# An antibody Fv against a DUF4406 domain-containing protein

The target was a DUF4406 domain-containing protein, or possibly one domain of it. Its site combined loops around Thr13–Glu17 and Ile45–Ser49 with helical residues including His50, Gln51, Lys77, Gln80, Met81 and Asp84. All structures and binding effects described here were predicted, not measured.

Target sequence: MKGTIAYIAGPITGRLETYEQEFAAAAAHLKGLGAVVLNPAMLPIGLKSHQSYMNICLPMLREAEAIVMLPGWQDSKGAQMELDEARRIGMPVWHFIHHPPHGAAPTLEVMHHGQ

Starting Fv: VH: EVQLVQSGAEVKKPGASVKVSCKASGYSIRRYYMYWVRQAPGQGLEWIGEINTRAGGSNFNEKFKSRATLTVDTSTSTAYLELSSLRSEDTAVYYCARDDWFDYWGQGTLVTVSS VL: DIQMTQSPSSLSASVGDRVTITCKASQNIGSVVAWFQQKPGKAPKGLIYSASTLRSGVPSRFSGSGSGTDFTLTISSLQPEDFATYYCQQAYNDPYTFGQGTKVEIK

The predicted pose of the binder on its target:
Amino acid sequence: MKGTIAYIAGPITGRLETYEQEFAAAAAHLKGLGAVVLNPAMLPIGLKSHQSYMNICLPMLREAEAIVMLPGWQDSKGAQMELDEARRIGMPVWHFIHHPPHGAAPTLEVMHHGQ
Amino acid sequence: EVQLVQSGAEVKKPGASVKVSCKASGYSIRRYYMYWVRQAPGQGLEWIGEINTRAGGSNFNEKFKSRATLTVDTSTSTAYLELSSLRSEDTAVYYCARDDWFDYWGQGTLVTVSS
Amino acid sequence: DIQMTQSPSSLSASVGDRVTITCKASQNIGSVVAWFQQKPGKAPKGLIYSASTLRSGVPSRFSGSGSGTDFTLTISSLQPEDFATYYCQQAYNDPYTFGQGTKVEIK
Repeated sequence: MKGTIAYIAGPITGRLETYEQEFAAAAAHLKGLGAVVLNPAMLPIGLKSHQSYMNICLPMLREAEAIVMLPGWQDSKGAQMELDEARRIGMPVWHFIHHPPHGAAPTLEVMHHGQ
Repeated sequence: EVQLVQSGAEVKKPGASVKVSCKASGYSIRRYYMYWVRQAPGQGLEWIGEINTRAGGSNFNEKFKSRATLTVDTSTSTAYLELSSLRSEDTAVYYCARDDWFDYWGQGTLVTVSS
Repeated sequence: DIQMTQSPSSLSASVGDRVTITCKASQNIGSVVAWFQQKPGKAPKGLIYSASTLRSGVPSRFSGSGSGTDFTLTISSLQPEDFATYYCQQAYNDPYTFGQGTKVEIK
């Protein structure tokens, strides 16, 4: 990840009150690996609609070199739209894996097509 | 159990307004966007608009933008659709639905507009 | 606006039949499609989201497939409770639009 521009994708809908913390933790981890992080959770809470966020976030994703999928992304429409776009433009796709045993650092694993 | 319970049927004259309520239970209303959809008798489904239930911003199908207002009262866990300048073609069942994937629907509110 | 065109508009089928309903989007929408079942006098019920993901509690005889512009809902063995109207919906761009519906009737 050193020097890679990484975009974080994950659930925001269903977590409108708390998603910032999950994205911030992932961003901190990726920065620790040397990535330049594009974090969509930094956008203001007060945008009018899901469409408004996507109208900003899809262009932001297109500036990245890799997309990183957070746990729970499978149920998120926004994350699915971002994954669809990443695959359309041939962007490497990773998924962020938490290891619940104590002391284990999160890991990044390559996400193969169809996962 | 997630439930969306809507207000009762309404009969209105052309030019009047109607306000339909949608009370959410079984989850925090601030966690998910709320969507409004209508269905005229014997017809298909038509999206009216959405509200960001945390921030209060709304987005509308252009067809309704000048006449529709969406609000949320988080203290009563209730979302509202108000539609003004009613016409006979506004006769329909009005539904609220939760989330970007419309995973839960209210039971519907019949609004009849007749002279 | 993205138009969703369903085919057929209606069909007659017997219990046990395999039923296939198609939906075509007027532009590429990736996998951002949902399918709904509606019975008379009832609200729509979600069956499938993200083109192919079956909602919890929906029988496994329902399946969805497709990406881009062409999407399919399949009922592998039609049951008496499956006689209803089915709608596809694109959730990609506002206004979020529904197909015109497919009525599945008893033969």

Numbering runs sequentially along each chain. Antibody residues are marked VH or VL, and unmarked residues belong to the target. Each variant was built on and compared with the working design, the best one up to that point.

## CDR-H1 and CDR-L3

Mutating VH tyrosine 32 to proline left computed binding about level, and the starting Fv remained the working design. The tyrosine had rested against Gly14, whereas proline found no lasting partner. The pose shifted, breaking the VH Arg30 salt bridge to Glu17 while VH Tyr33 and VH Asn52 gained hydrogen bonds to the target backbone. These changes may have offset each other.

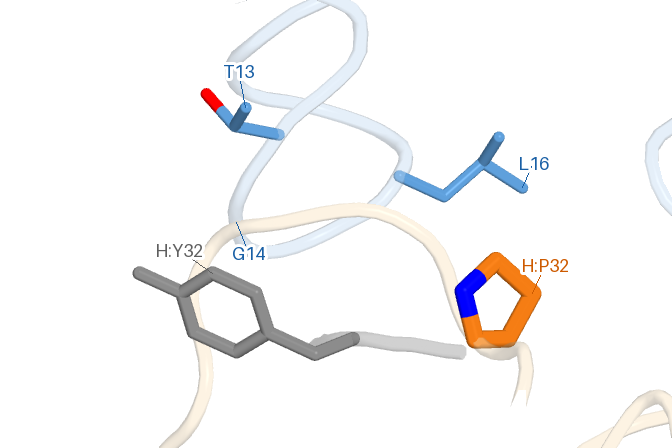
VH tyrosine 32 to proline near Thr13, Gly14 and Leu16, with the old side chain gray, the new one orange and target residues blue. In every panel, a dashed line is a polar contact in that particular model; the text follows the consensus of the predictions, so the two can differ.

VL tyrosine 96 to aspartate also scored alongside the working design and was not kept. The ring had only grazed His50, Gln51 and Lys77. Aspartate could in principle pair with the lysine, but it merely brushed it.

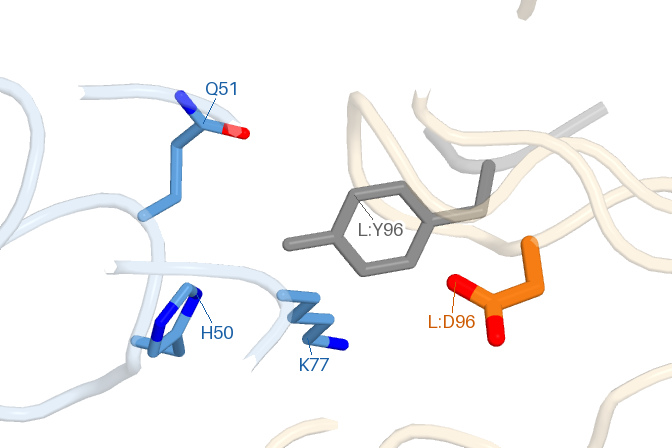
VL tyrosine 96 to aspartate, with His50, Gln51 and Lys77.

With VH arginine 30 changed to serine, computed binding hardly moved, so arginine stayed. Its salt bridge to Glu17 gave way to a hydrogen bond, and VH Ser28 bonded to the same glutamate. Neutral donors apparently served this carboxylate about as well as a positive charge.

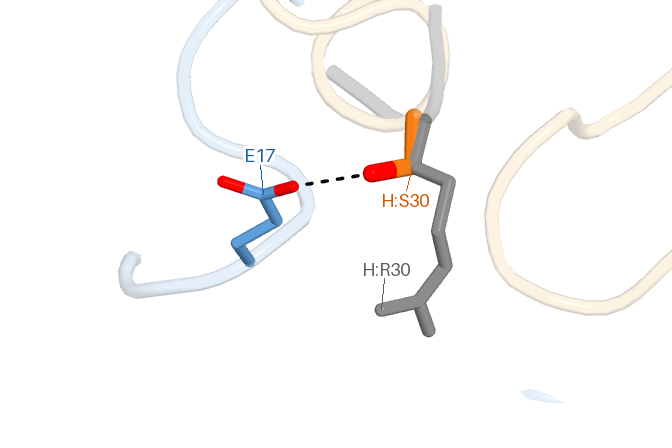
VH arginine 30 to serine beside Glu17.

## The VH surface facing Ile45–Tyr53

The variant changing VH asparagine 59 to leucine underperformed in silico and was dropped. Asparagine had lain against Ser49, and leucine reached Gln51 as well. Both neighbors are polar, so the added contact may have covered groups that a hydrocarbon could not hydrogen-bond with.

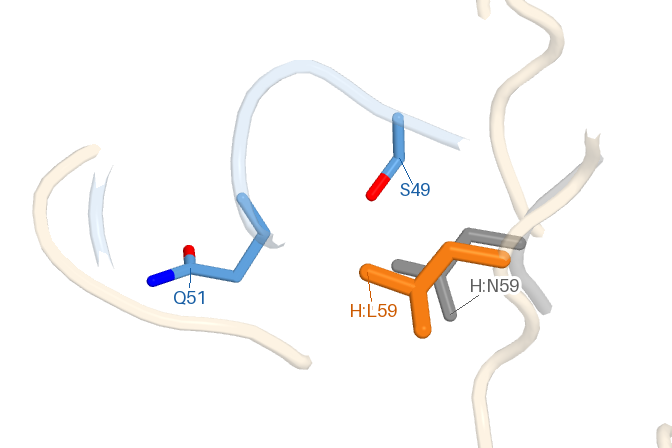
VH asparagine 59 to leucine, with Ser49 and Gln51.

VH tyrosine 33 to tryptophan was expected to give a stronger binder and became the working design. Tyrosine had contacted Leu16, Ser49 and His50, while the larger indole spread across Lys48, Ser49, His50 and Tyr53. VH Asn52 also gained a hydrogen bond to the Ile45 backbone. The broader ring probably filled this part of the site more completely.

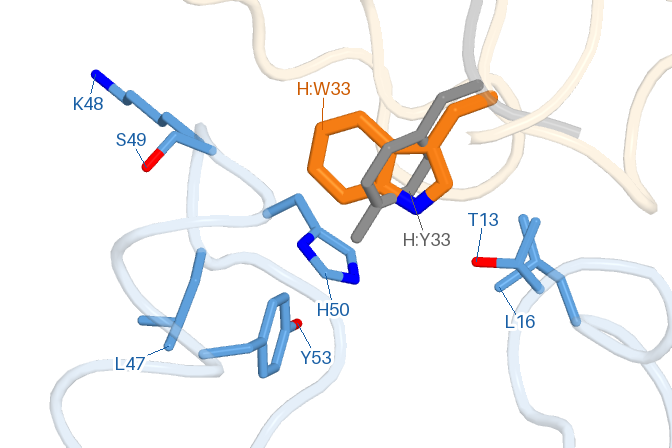
VH tyrosine 33 to tryptophan among Thr13, Leu16, Lys48, Ser49, His50 and Tyr53.

The next variant combined VH tyrosine 35 to tryptophan, VH threonine 53 to serine and VH alanine 55 to lysine. It scored far below the working design and was discarded. The original residues had sat at the margins of His50, Leu16 and Ile45–Gly46, respectively. No reliable pose emerged for the variant, so contacts could not explain the loss, and no single mutation could be blamed.

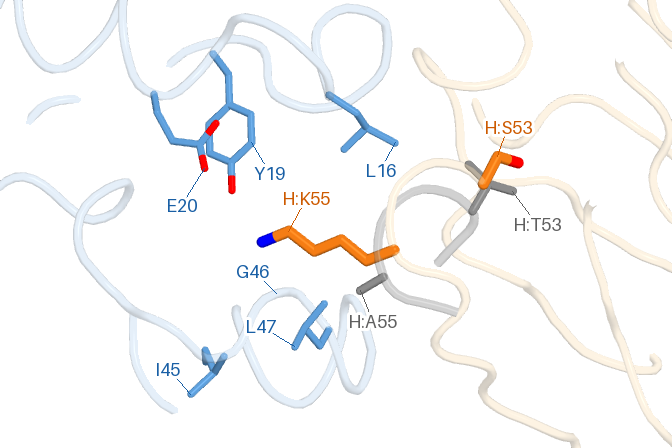
VH alanine 55 to lysine and VH threonine 53 to serine, near Leu16, Glu20, Ile45 and Gly46.

Computed binding fell sharply when VH asparagine 52 became leucine, and asparagine was retained. Leucine touched Leu16 but could not replace the amide's hydrogen bond to the Ile45 backbone. VH Arg54 also lost its packing against Ile45. At similar side-chain size, the position seemed to need a polar group.

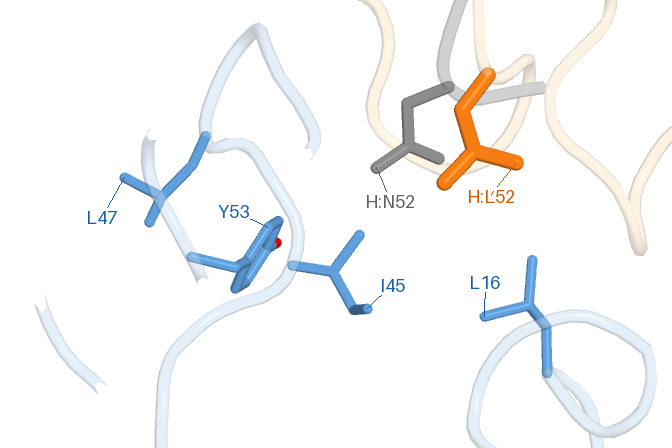
VH asparagine 52 to leucine, with Leu16, Ile45, Leu47 and Tyr53.

## The Thr13 loop and His50

VH tyrosine 32 to methionine performed much like the working design in silico and was not adopted. Tyrosine now lay against Thr13 and Gly14, of which methionine kept only Gly14. VH Trp33 picked up Thr13 while losing His50 and Tyr53. Together with the proline variant, this suggested that VH position 32 did not require a ring.

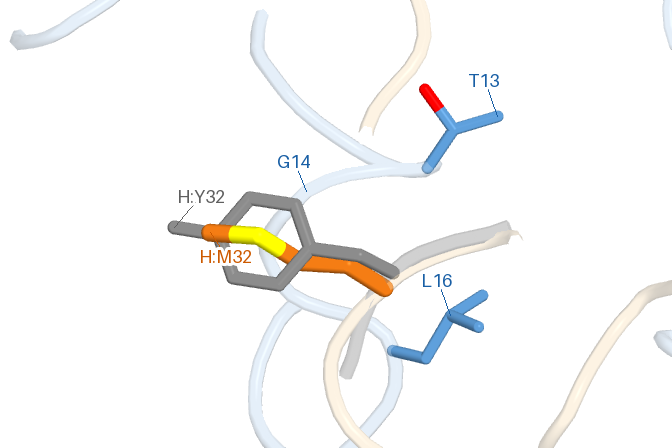
VH tyrosine 32 to methionine beside Thr13, Gly14 and Leu16.

Changing VH glutamate 50 to threonine was expected to make a weaker binder, so glutamate remained. It had touched Ser49 and hydrogen-bonded to the His50 backbone. Threonine held no steady contact, probably because it was too short to span the gap.

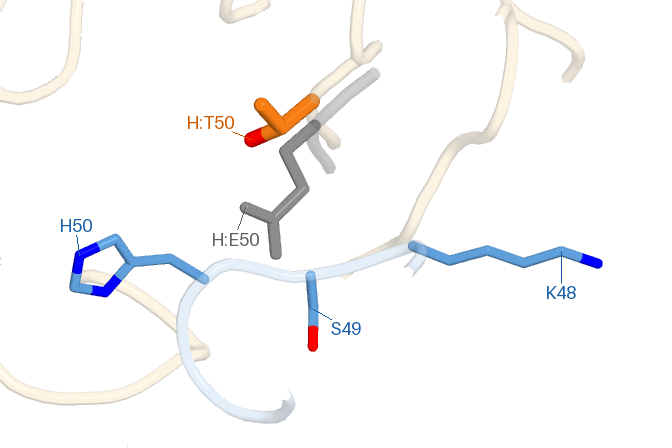
VH glutamate 50 to threonine, with Lys48, Ser49 and His50.

## CDR-L2 and the surrounding loops

VL threonine 53 to arginine outperformed the working design in silico and was carried forward. Threonine had made no consistent contact with the target, but arginine extended to lie against Gln74. Its length and polar tip plausibly let it add interface at a hydrophilic edge.

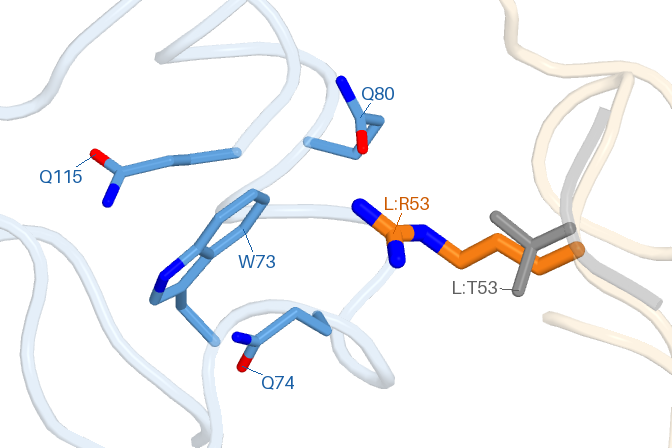
VL threonine 53 to arginine near Trp73, Gln74, Gln80 and Gln115.

VH arginine 31 to serine, VL serine 50 to glycine and VL alanine 91 to glycine were introduced together. Computed binding went up, and all three entered the working design. VH Arg31 had packed against and hydrogen-bonded to Gly14. VH Ser31 instead made backbone-to-backbone hydrogen bonds with Arg15 and Leu16 and also bonded to Glu17. VH Trp33 gained a backbone bond to Thr13 while leaving Lys48 and Tyr53.

The VL contacts changed little: position 50 still skimmed Gln80, and position 91 kept its backbone bond to Lys77. Smaller side chains may have let the loops settle closer, although no mutation's share was isolated.

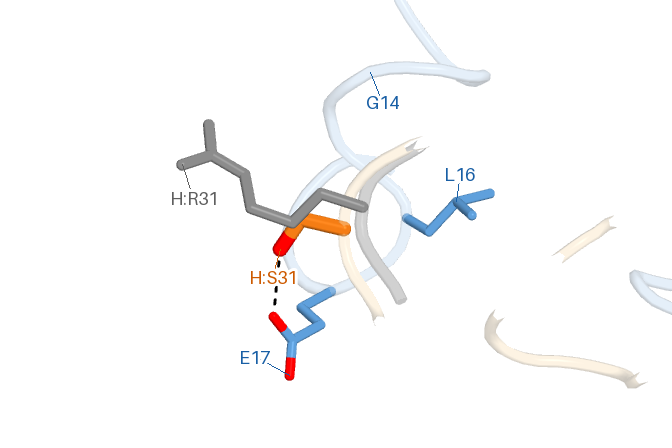
VH arginine 31 to serine, with Gly14, Leu16 and Glu17.

Another variant joined VH alanine 55 to phenylalanine, VH serine 58 to arginine and VL glycine 30 to leucine. It was expected to be a much weaker binder and was set aside. VH Phe55 contacted Ile45 as alanine had. VH Arg58 formed a backbone bond with Lys48, and VL Leu30 met Met81 and Asp84, where the smaller residues had made only glancing contact. However, the bonds from VH Trp33 to Thr13 and from VH Asn52 to Ile45 disappeared. The combined bulk may have displaced them.

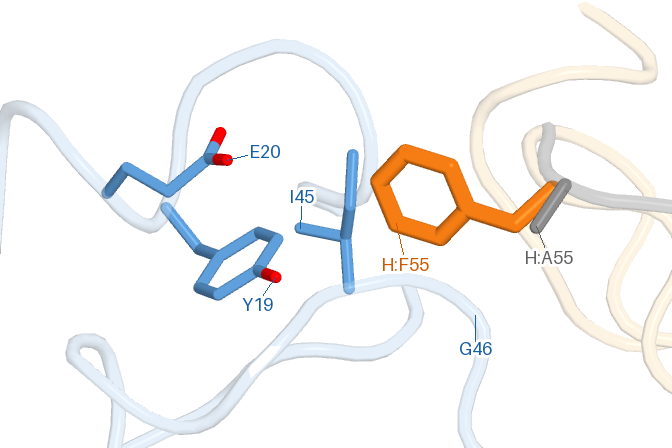
VH alanine 55 to phenylalanine near Tyr19, Glu20, Ile45 and Gly46.

## CDR-H3 and CDR-H2

VH aspartate 99 to asparagine scored about even with the working design, which stayed unchanged. Aspartate had been only marginally in contact with Asp75, and asparagine remained peripheral to Thr13, Gly14 and Asp75. Removing a negative charge near another could have helped, but the contact was perhaps too slight to matter.

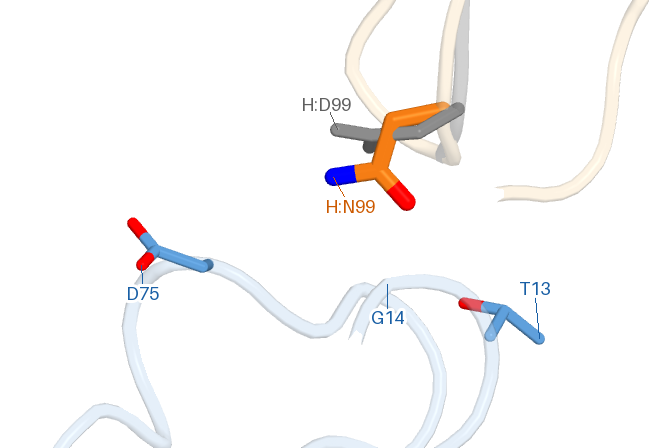
VH aspartate 99 to asparagine, with Thr13, Gly14 and Asp75.

Computed binding went down with VH glutamate 50 to tyrosine, and the mutation was not kept. Glutamate by now only grazed Ser49 and His50, whereas tyrosine pressed against both and hydrogen-bonded to the His50 backbone. Elsewhere, VH Trp101 lost Ser76, VL Val32 lost Met81, and VL Asp94 lost its backbone bond to Gln51. Since threonine had also underperformed, glutamate's intermediate size or its charge may have suited this position.

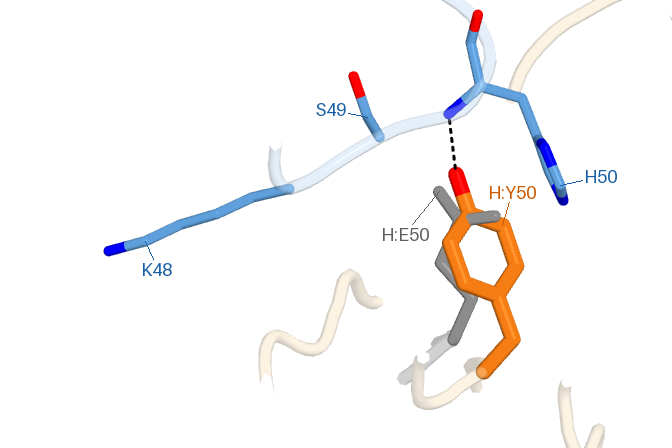
VH glutamate 50 to tyrosine beside Lys48, Ser49 and His50.

VH arginine 54 to threonine made no clear difference in silico, and arginine was retained. Threonine kept the Ile45 contact but gave up the salt bridge to Glu20 and both packing and hydrogen bonding with Leu16. VH Trp33 regained Lys48 and Tyr53, which may have compensated.

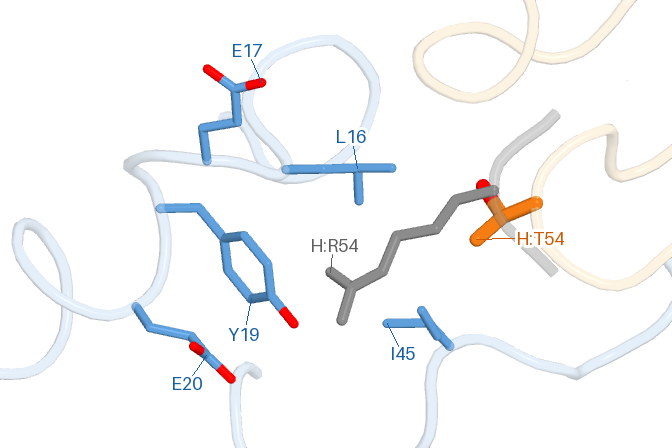
VH arginine 54 to threonine, with Leu16, Glu17, Glu20 and Ile45.

## The resulting interface

The best design overall carried VH Ser31, VH Trp33, VL Gly50, VL Arg53 and VL Gly91. It scored far above the starting Fv, and its interface was predicted with confidence.

Final Fv: VH: EVQLVQSGAEVKKPGASVKVSCKASGYSIRSYWMYWVRQAPGQGLEWIGEINTRAGGSNFNEKFKSRATLTVDTSTSTAYLELSSLRSEDTAVYYCARDDWFDYWGQGTLVTVSS VL: DIQMTQSPSSLSASVGDRVTITCKASQNIGSVVAWFQQKPGKAPKGLIYGASRLRSGVPSRFSGSGSGTDFTLTISSLQPEDFATYYCQQGYNDPYTFGQGTKVEIK

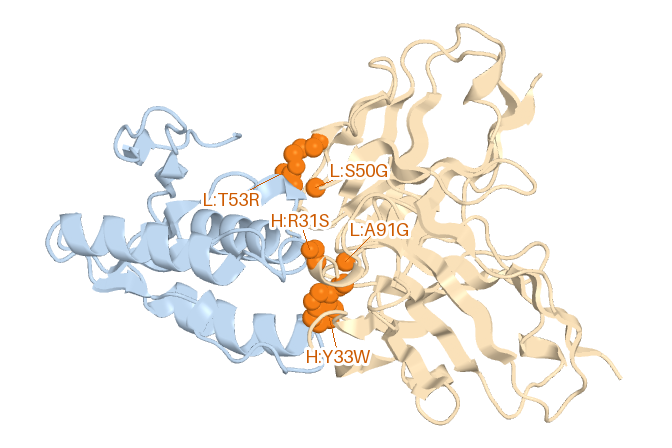
The final complex, with the target pale blue, the Fv pale orange and side chains that differ from the start as orange spheres.

The predictions favored a large aromatic at VH 33, spanning Thr13, Leu16, Ser49 and His50, and a long polar side chain at VL 53, where arginine ultimately hydrogen-bonded to Gln80 and the Gln74 backbone. They preferred asparagine at VH 52 for the Ile45 backbone, asparagine at VH 59 beside Ser49, and glutamate at VH 50. Small residues at VH 31, VL 50 and VL 91 were favored as a set.

Around Lys77, the modelled interface rested on acidic VH Asp100, aromatic VH Trp101 and the VL Gly91 backbone, while VL Val32 and VL Tyr92 covered Met81. Those two VH side chains and the Met81 contacts were not tested by mutation. VH 30, 32, 54 and 99 and VL 96 tolerated the replacements tried, even where a salt bridge was lost.

The predictions disfavored leucine at VH 52 or 59, threonine or tyrosine at VH 50, and both combinations that enlarged VH 55 along with other positions. Added contact tended not to help when it came at the expense of hydrogen bonds elsewhere in the interface.